# Mutations in a nanobody designed against a YwqK family antitoxin

The target is a toxin-antitoxin system YwqK family antitoxin from Porphyromonas, possibly a single domain of it.

Target sequence: MCLISFGEDRPSPTGVYESRYPDGTLRERCAYKDYKWEGLFERWHPNGQLSERCFYRGGLLDGLSEWWLDNGQISIRRTYKRGKLDGLYEEWYDNGQLKFRVECRCGRPHGLFQEWYDTGELKSSVMCNNGEIEKQWRQ

Starting nanobody (VHH), numbered sequentially along the chain: DVQLVESGGGLVQPGGSLRLSCAASESRFSREAMAWYRQGPGEQRELVAVILGNEYLLYADSVKGRFTISRDNAKNMVYLLMSNLRPEDTAVYYCNRISDGPWGQGTQVTVSS

All structures and binding outcomes here are computational predictions, and none has been measured.

Round 1. The starting design is the first reference, and p.Arg31Leu changes its CDR1. Arg31 forms a salt bridge with target Glu52, packs against Trp67 and hydrogen-bonds to Arg78 through a backbone contact. The variant ranks worse. It has no reliable pose, possibly because leucine lacks arginine's reach and charge.

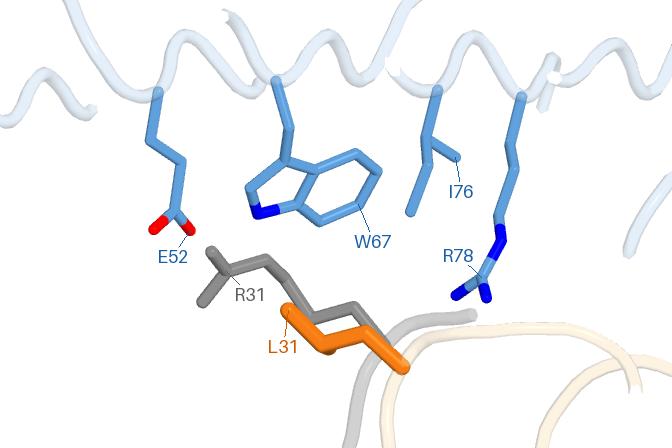
The p.Arg31Leu site with target Glu52, Trp67, Ile76 and Arg78, showing the old side chain in gray, the new in orange and the target in blue. Dashes in these pictures mark polar contacts in a single prediction; the text follows the consensus of the predictions, so the two can differ.

Round 2. In CDR2, p.Gly53Pro replaces a glycine that makes a backbone hydrogen bond with target Tyr89. Computed binding goes down. The model cannot place the variant with confidence; proline's ring may crowd the site or restrict the backbone.

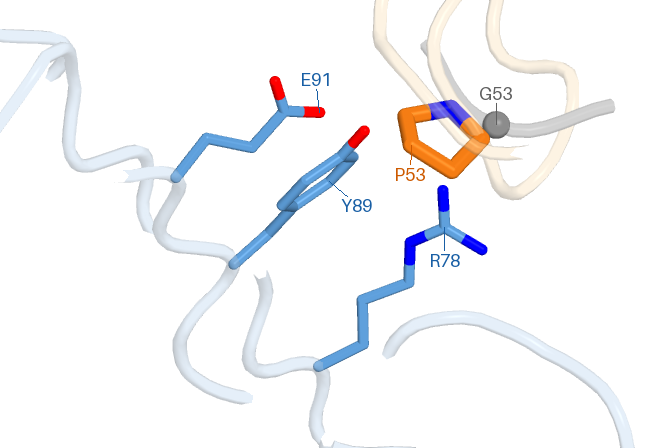
The p.Gly53Pro variant laid onto the reference pose, with target Arg78, Tyr89 and Glu91.

Round 3. The CDR3 mutation p.Ile98Val shortens a side chain that rests on target Phe100. This design ranks below the reference. Its docking is uncertain, and slightly reduced hydrophobic contact is only a tentative explanation.

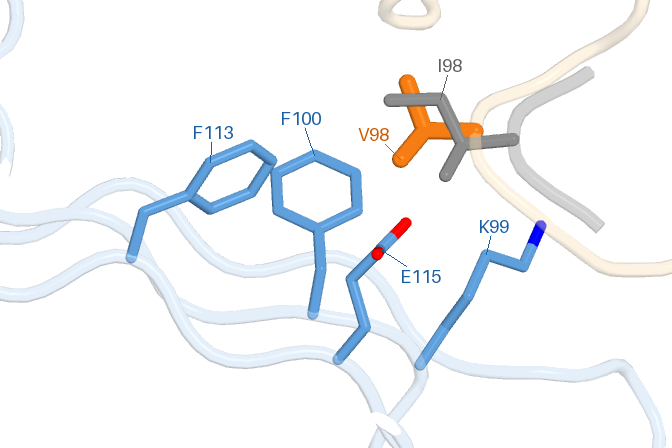
The p.Ile98Val site with target Lys99, Phe100, Phe113 and Glu115.

Round 4. With p.Glu55Gly, CDR2 loses a side chain that only grazes target Gly107. Computed binding falls. No dependable pose emerges, and so marginal a contact does not explain the result.

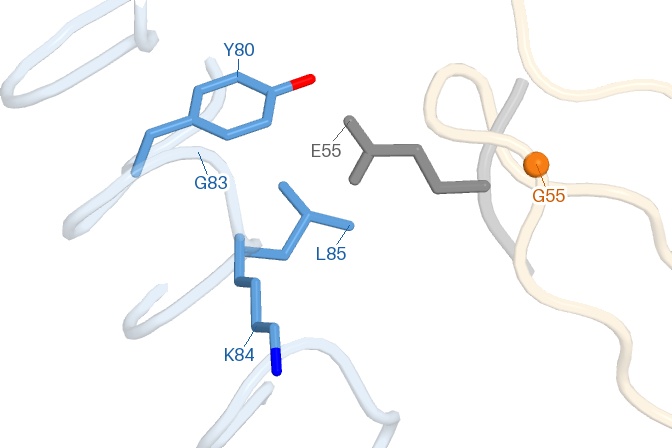
The p.Glu55Gly site with target Tyr80, Gly83, Lys84 and Leu85.

Round 5. Binder Asp100, in CDR3, lies against target Tyr117 and forms a salt bridge with Lys123; p.Asp100Phe makes it aromatic. The variant ranks worse. Its placement is unresolved, but phenylalanine cannot pair with the lysine's charge, which is a likely cost.

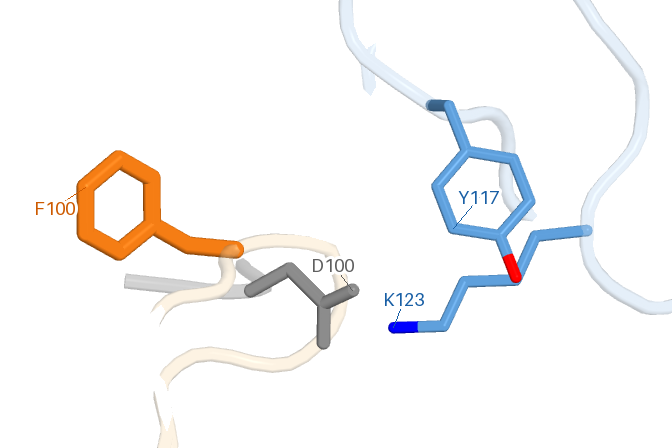
The p.Asp100Phe site with target Tyr117 and Lys123.

Round 6. In CDR1, p.Ala33Arg enlarges a residue that packs on target Phe100 and has a backbone hydrogen bond with Glu91. Computed binding goes down. The pose is unreliable, perhaps because a long, charged side chain does not fit where the backbone runs so close to the target.

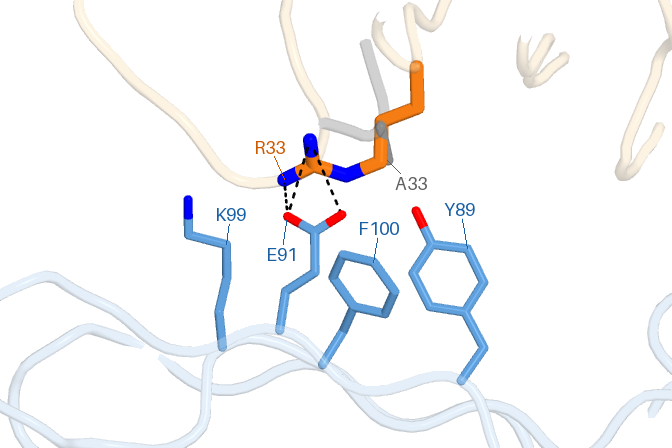
The p.Ala33Arg site with target Tyr89, Glu91, Lys99 and Phe100.

Round 7. The mutation p.Leu57Thr alters a CDR2 residue with no consistent target contact. It ranks better and becomes the reference. Thr57 only brushes target Gly131, too little to explain the gain. A polar, beta-branched residue may suit the nanobody's local backbone better.

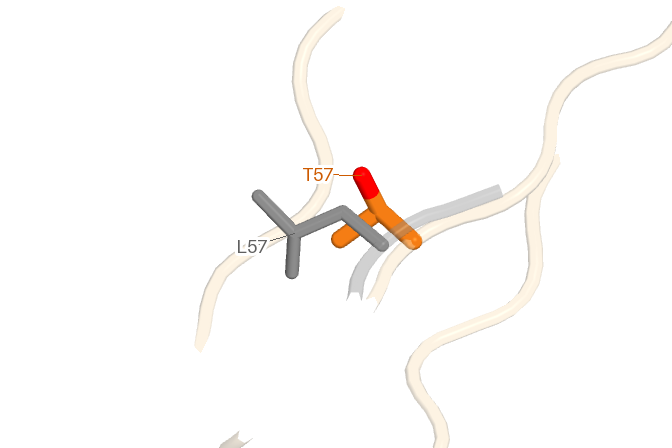
The p.Leu57Thr site, with no target residue near enough to be drawn.

Round 8. On the Thr57 reference, p.Gly53Pro again replaces the glycine whose backbone bonds to target Tyr89. Computed binding drops sharply. The complex is again poorly defined, consistent with a need for glycine's small size or flexibility.

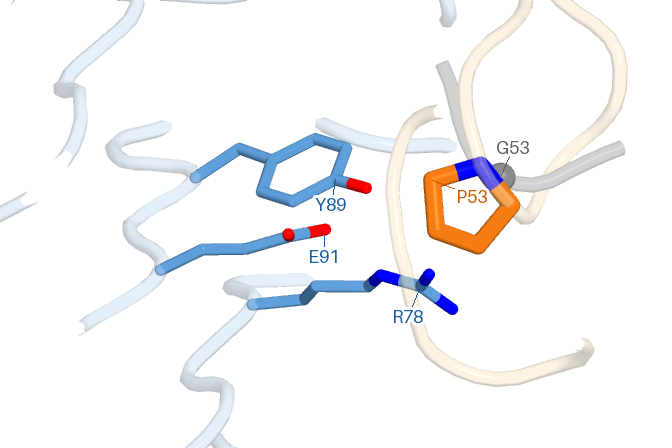
The p.Gly53Pro variant laid onto the Thr57 reference pose, with target Arg78, Tyr89 and Glu91.

Round 9. Binder Ile98 now packs against both Phe100 and Glu115 of the target, and p.Ile98Val is retested. The variant ranks far worse. No trustworthy pose is found. This version of the interface may depend on isoleucine's extra reach, though the effect is large for one carbon.

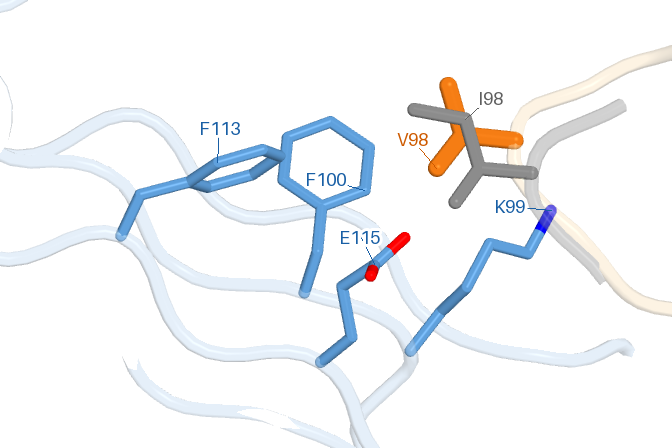
The p.Ile98Val site in the Thr57 background, with target Lys99, Phe100, Phe113 and Glu115.

Round 10. In CDR1, p.Glu32Met removes a negative charge that sits close to the like-charged target Glu91. Computed binding goes down by a large margin. The model settles on no convincing arrangement. Relieving repulsion would ordinarily help, so the contacts leave this outcome unexplained.

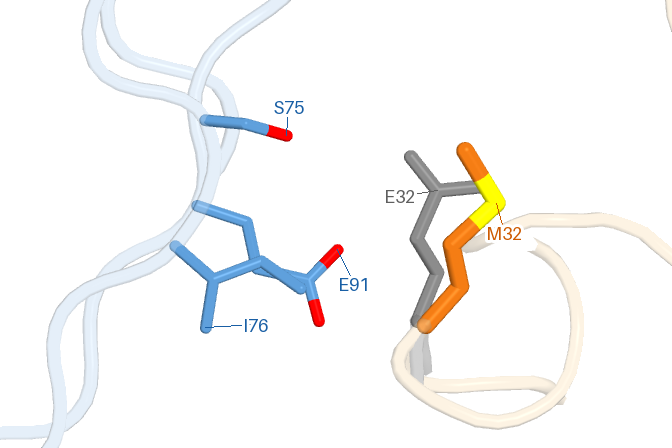
The p.Glu32Met site with target Ser75, Ile76 and Glu91.

Round 11. The mutation p.Asp100Ser puts a small, neutral residue in place of the aspartate that meets target Tyr117 and Lys123. It ranks worse. Ser100 makes only glancing contact with target Tyr93 and Lys99. Elsewhere, binder Arg31 loses both its salt bridge with target Glu52 and its proximity to the like-charged Arg43. Since serine and phenylalanine both rank below aspartate, the negative charge probably matters.

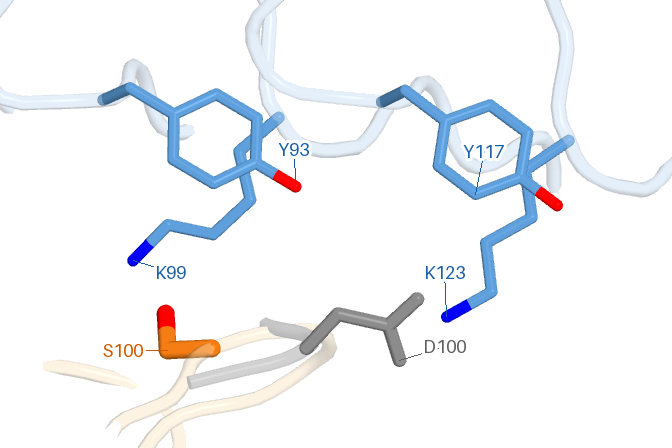
The p.Asp100Ser site with target Tyr93, Lys99, Tyr117 and Lys123.

Round 12. Next, p.Arg31Leu is applied to the Thr57 reference, where Arg31 contacts target Glu52, Trp67 and Arg78 and lies near the positive Arg43. The variant ranks far below the reference. It cannot be docked with confidence, suggesting that arginine's favorable contacts outweigh any repulsion.

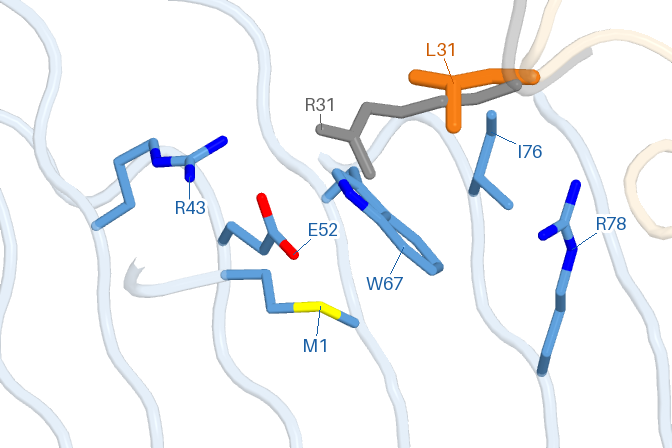
The p.Arg31Leu site with target Arg43, Glu52, Trp67, Ile76 and Arg78.

Round 13. In CDR2, p.Tyr56Val removes an aromatic ring that lies against target Arg108, Pro109 and Gly131. Computed binding goes up substantially, and this design becomes the reference. Val56 packs on target Leu85 and Pro109. Binder Leu47 gains contact with target Phe113, and binder Leu58 with Cys128 and Glu132, while binder Glu32 is no longer close to target Glu91. The tyrosine's bulk may have kept the neighboring residues from seating closely.

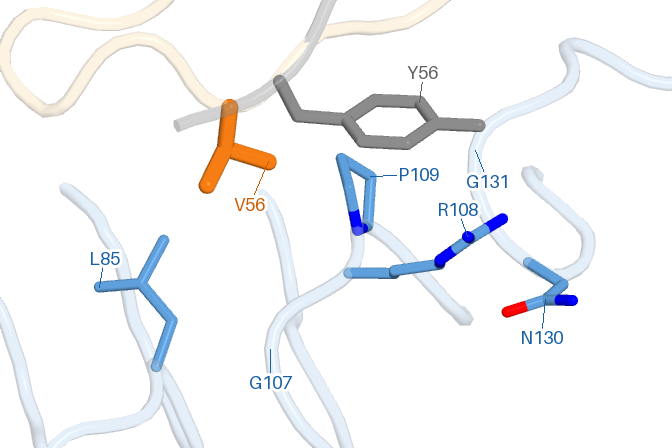
The p.Tyr56Val site with target Leu85, Gly107, Arg108, Pro109, Asn130 and Gly131.

Round 14. With Val56 and Thr57 in place, binder Gly53 retains its backbone hydrogen bond with target Tyr89, and p.Gly53Pro is introduced. The design ranks far worse. Its pose is once more uncertain, so the conflict with proline appears independent of the changes nearby.

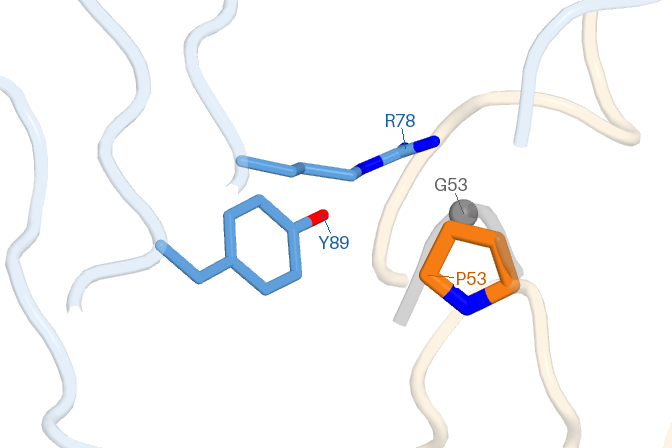
The p.Gly53Pro site with target Arg78 and Tyr89.

Round 15. In the same reference, p.Ile98Val trims a side chain that now touches target Phe100, Phe113 and Glu115. Computed binding is essentially unchanged, and Ile98 is retained. Valine reaches the same target residues. A better-seated interface may tolerate the shorter side chain where the earlier ones did not.

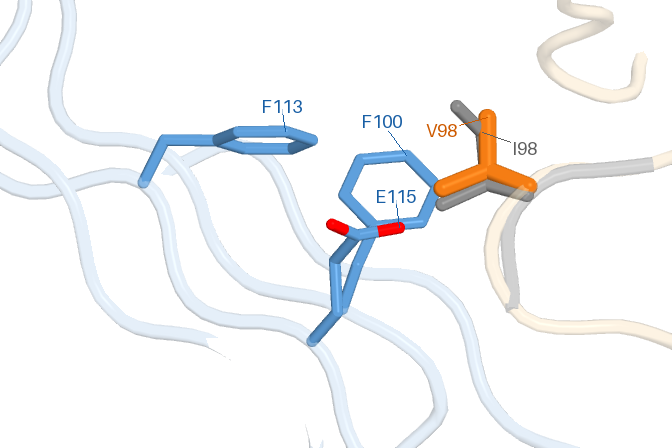
The p.Ile98Val site in the Val56 background, with target Phe100, Phe113 and Glu115.

Round 16. The mutation p.Gly53Ala adds a methyl group to the binder residue whose backbone bonds to target Tyr89. Computed binding falls steeply. Ala53 lacks that bond and only skims target Arg78, Leu85 and Tyr89. Binder Asn54 loses its packing on target Leu85, and binder Glu32 moves back near target Glu91. Together with the proline results, this suggests that the site has no room for a side chain or needs a backbone shape that favors glycine.

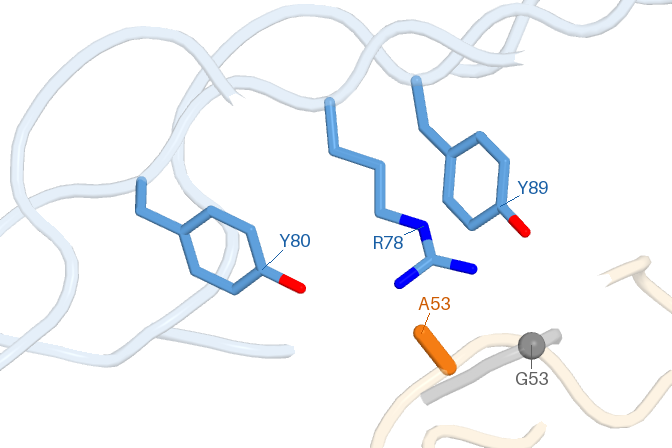
The p.Gly53Ala site with target Arg78, Tyr80 and Tyr89.

Round 17. In CDR2, p.Val56Gly removes the side chain that packs on target Leu85 and Pro109. The variant ranks better and takes over as the reference. Gly56 is only lightly in touch with target Leu85, Gly107 and Pro109, but binder Leu52 gains packing on target Val102 and Pro109. The gain comes even though binder Leu47 leaves target Phe113, binder Asn54 leaves target Leu85, and binder Glu32 again nears target Glu91. Less bulk at position 56 probably lets Leu52 settle further onto the hydrophobic surface.

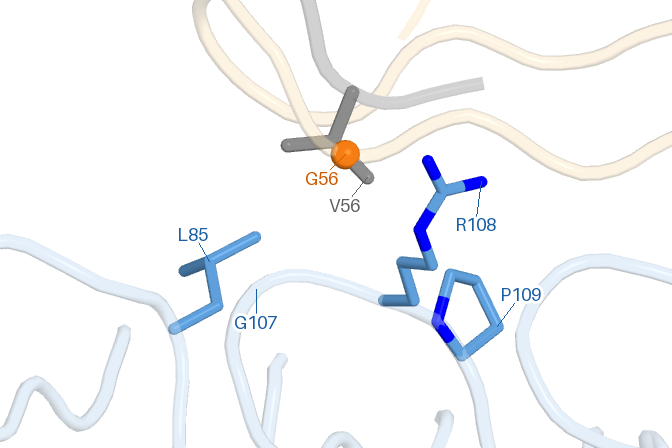
The p.Val56Gly site with target Leu85, Gly107, Arg108 and Pro109.

The best design overall is that of round 17, which carries p.Tyr56Gly and p.Leu57Thr. It ranks far better than the starting nanobody, and its interface is predicted with confidence.

Final sequence: DVQLVESGGGLVQPGGSLRLSCAASESRFSREAMAWYRQGPGEQRELVAVILGNEGTLYADSVKGRFTISRDNAKNMVYLLMSNLRPEDTAVYYCNRISDGPWGQGTQVTVSS

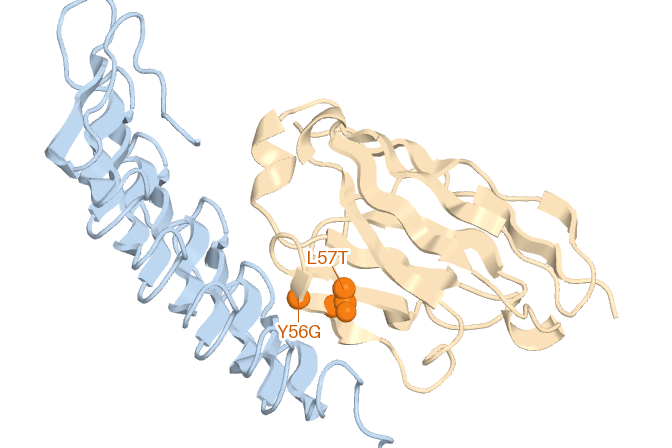
The whole final complex, with the target in pale blue, the binder in pale orange and the side chains that differ from the start as orange spheres.

Against this target, the predictions favor hydrophobic side chains laid across its strands and adjoining loops. Binder Leu52 covers target Leu85, Tyr89, Phe100, Val102 and Pro109, while binder Leu58 covers Pro109, Phe113, Cys128 and the loop from Gly131 to Ile133. Binder Tyr59 forms backbone-to-backbone hydrogen bonds with target Gly131 and Ile133, and framework Lys64 rests on target Glu132. None of these binder positions is varied, so their importance is inferred from contacts alone. Binder Ala33 and Ile98 both pack on target Phe100. Alanine is preferred to arginine at 33, and isoleucine is the safer choice at 98, where valine matches it only in the Val56 background.

Among charged positions, the predictions favor binder Asp100 opposite target Lys123. They also favor binder Arg31, which keeps its contacts with target Trp67 and Arg78 in the final model, although not the Glu52 salt bridge. Binder Arg28, which is untested, pairs with target Asp94.

In CDR2, the preferred residues are glycine at 53 and 56 and threonine at 57. The changes to avoid are alanine or proline at 53, bulk at 56, and loss of the charge at 31 or 100. Binder Glu32 and Glu55 also rank above the replacements tried, so a nearby like charge or a faint contact is not sufficient reason to replace a residue.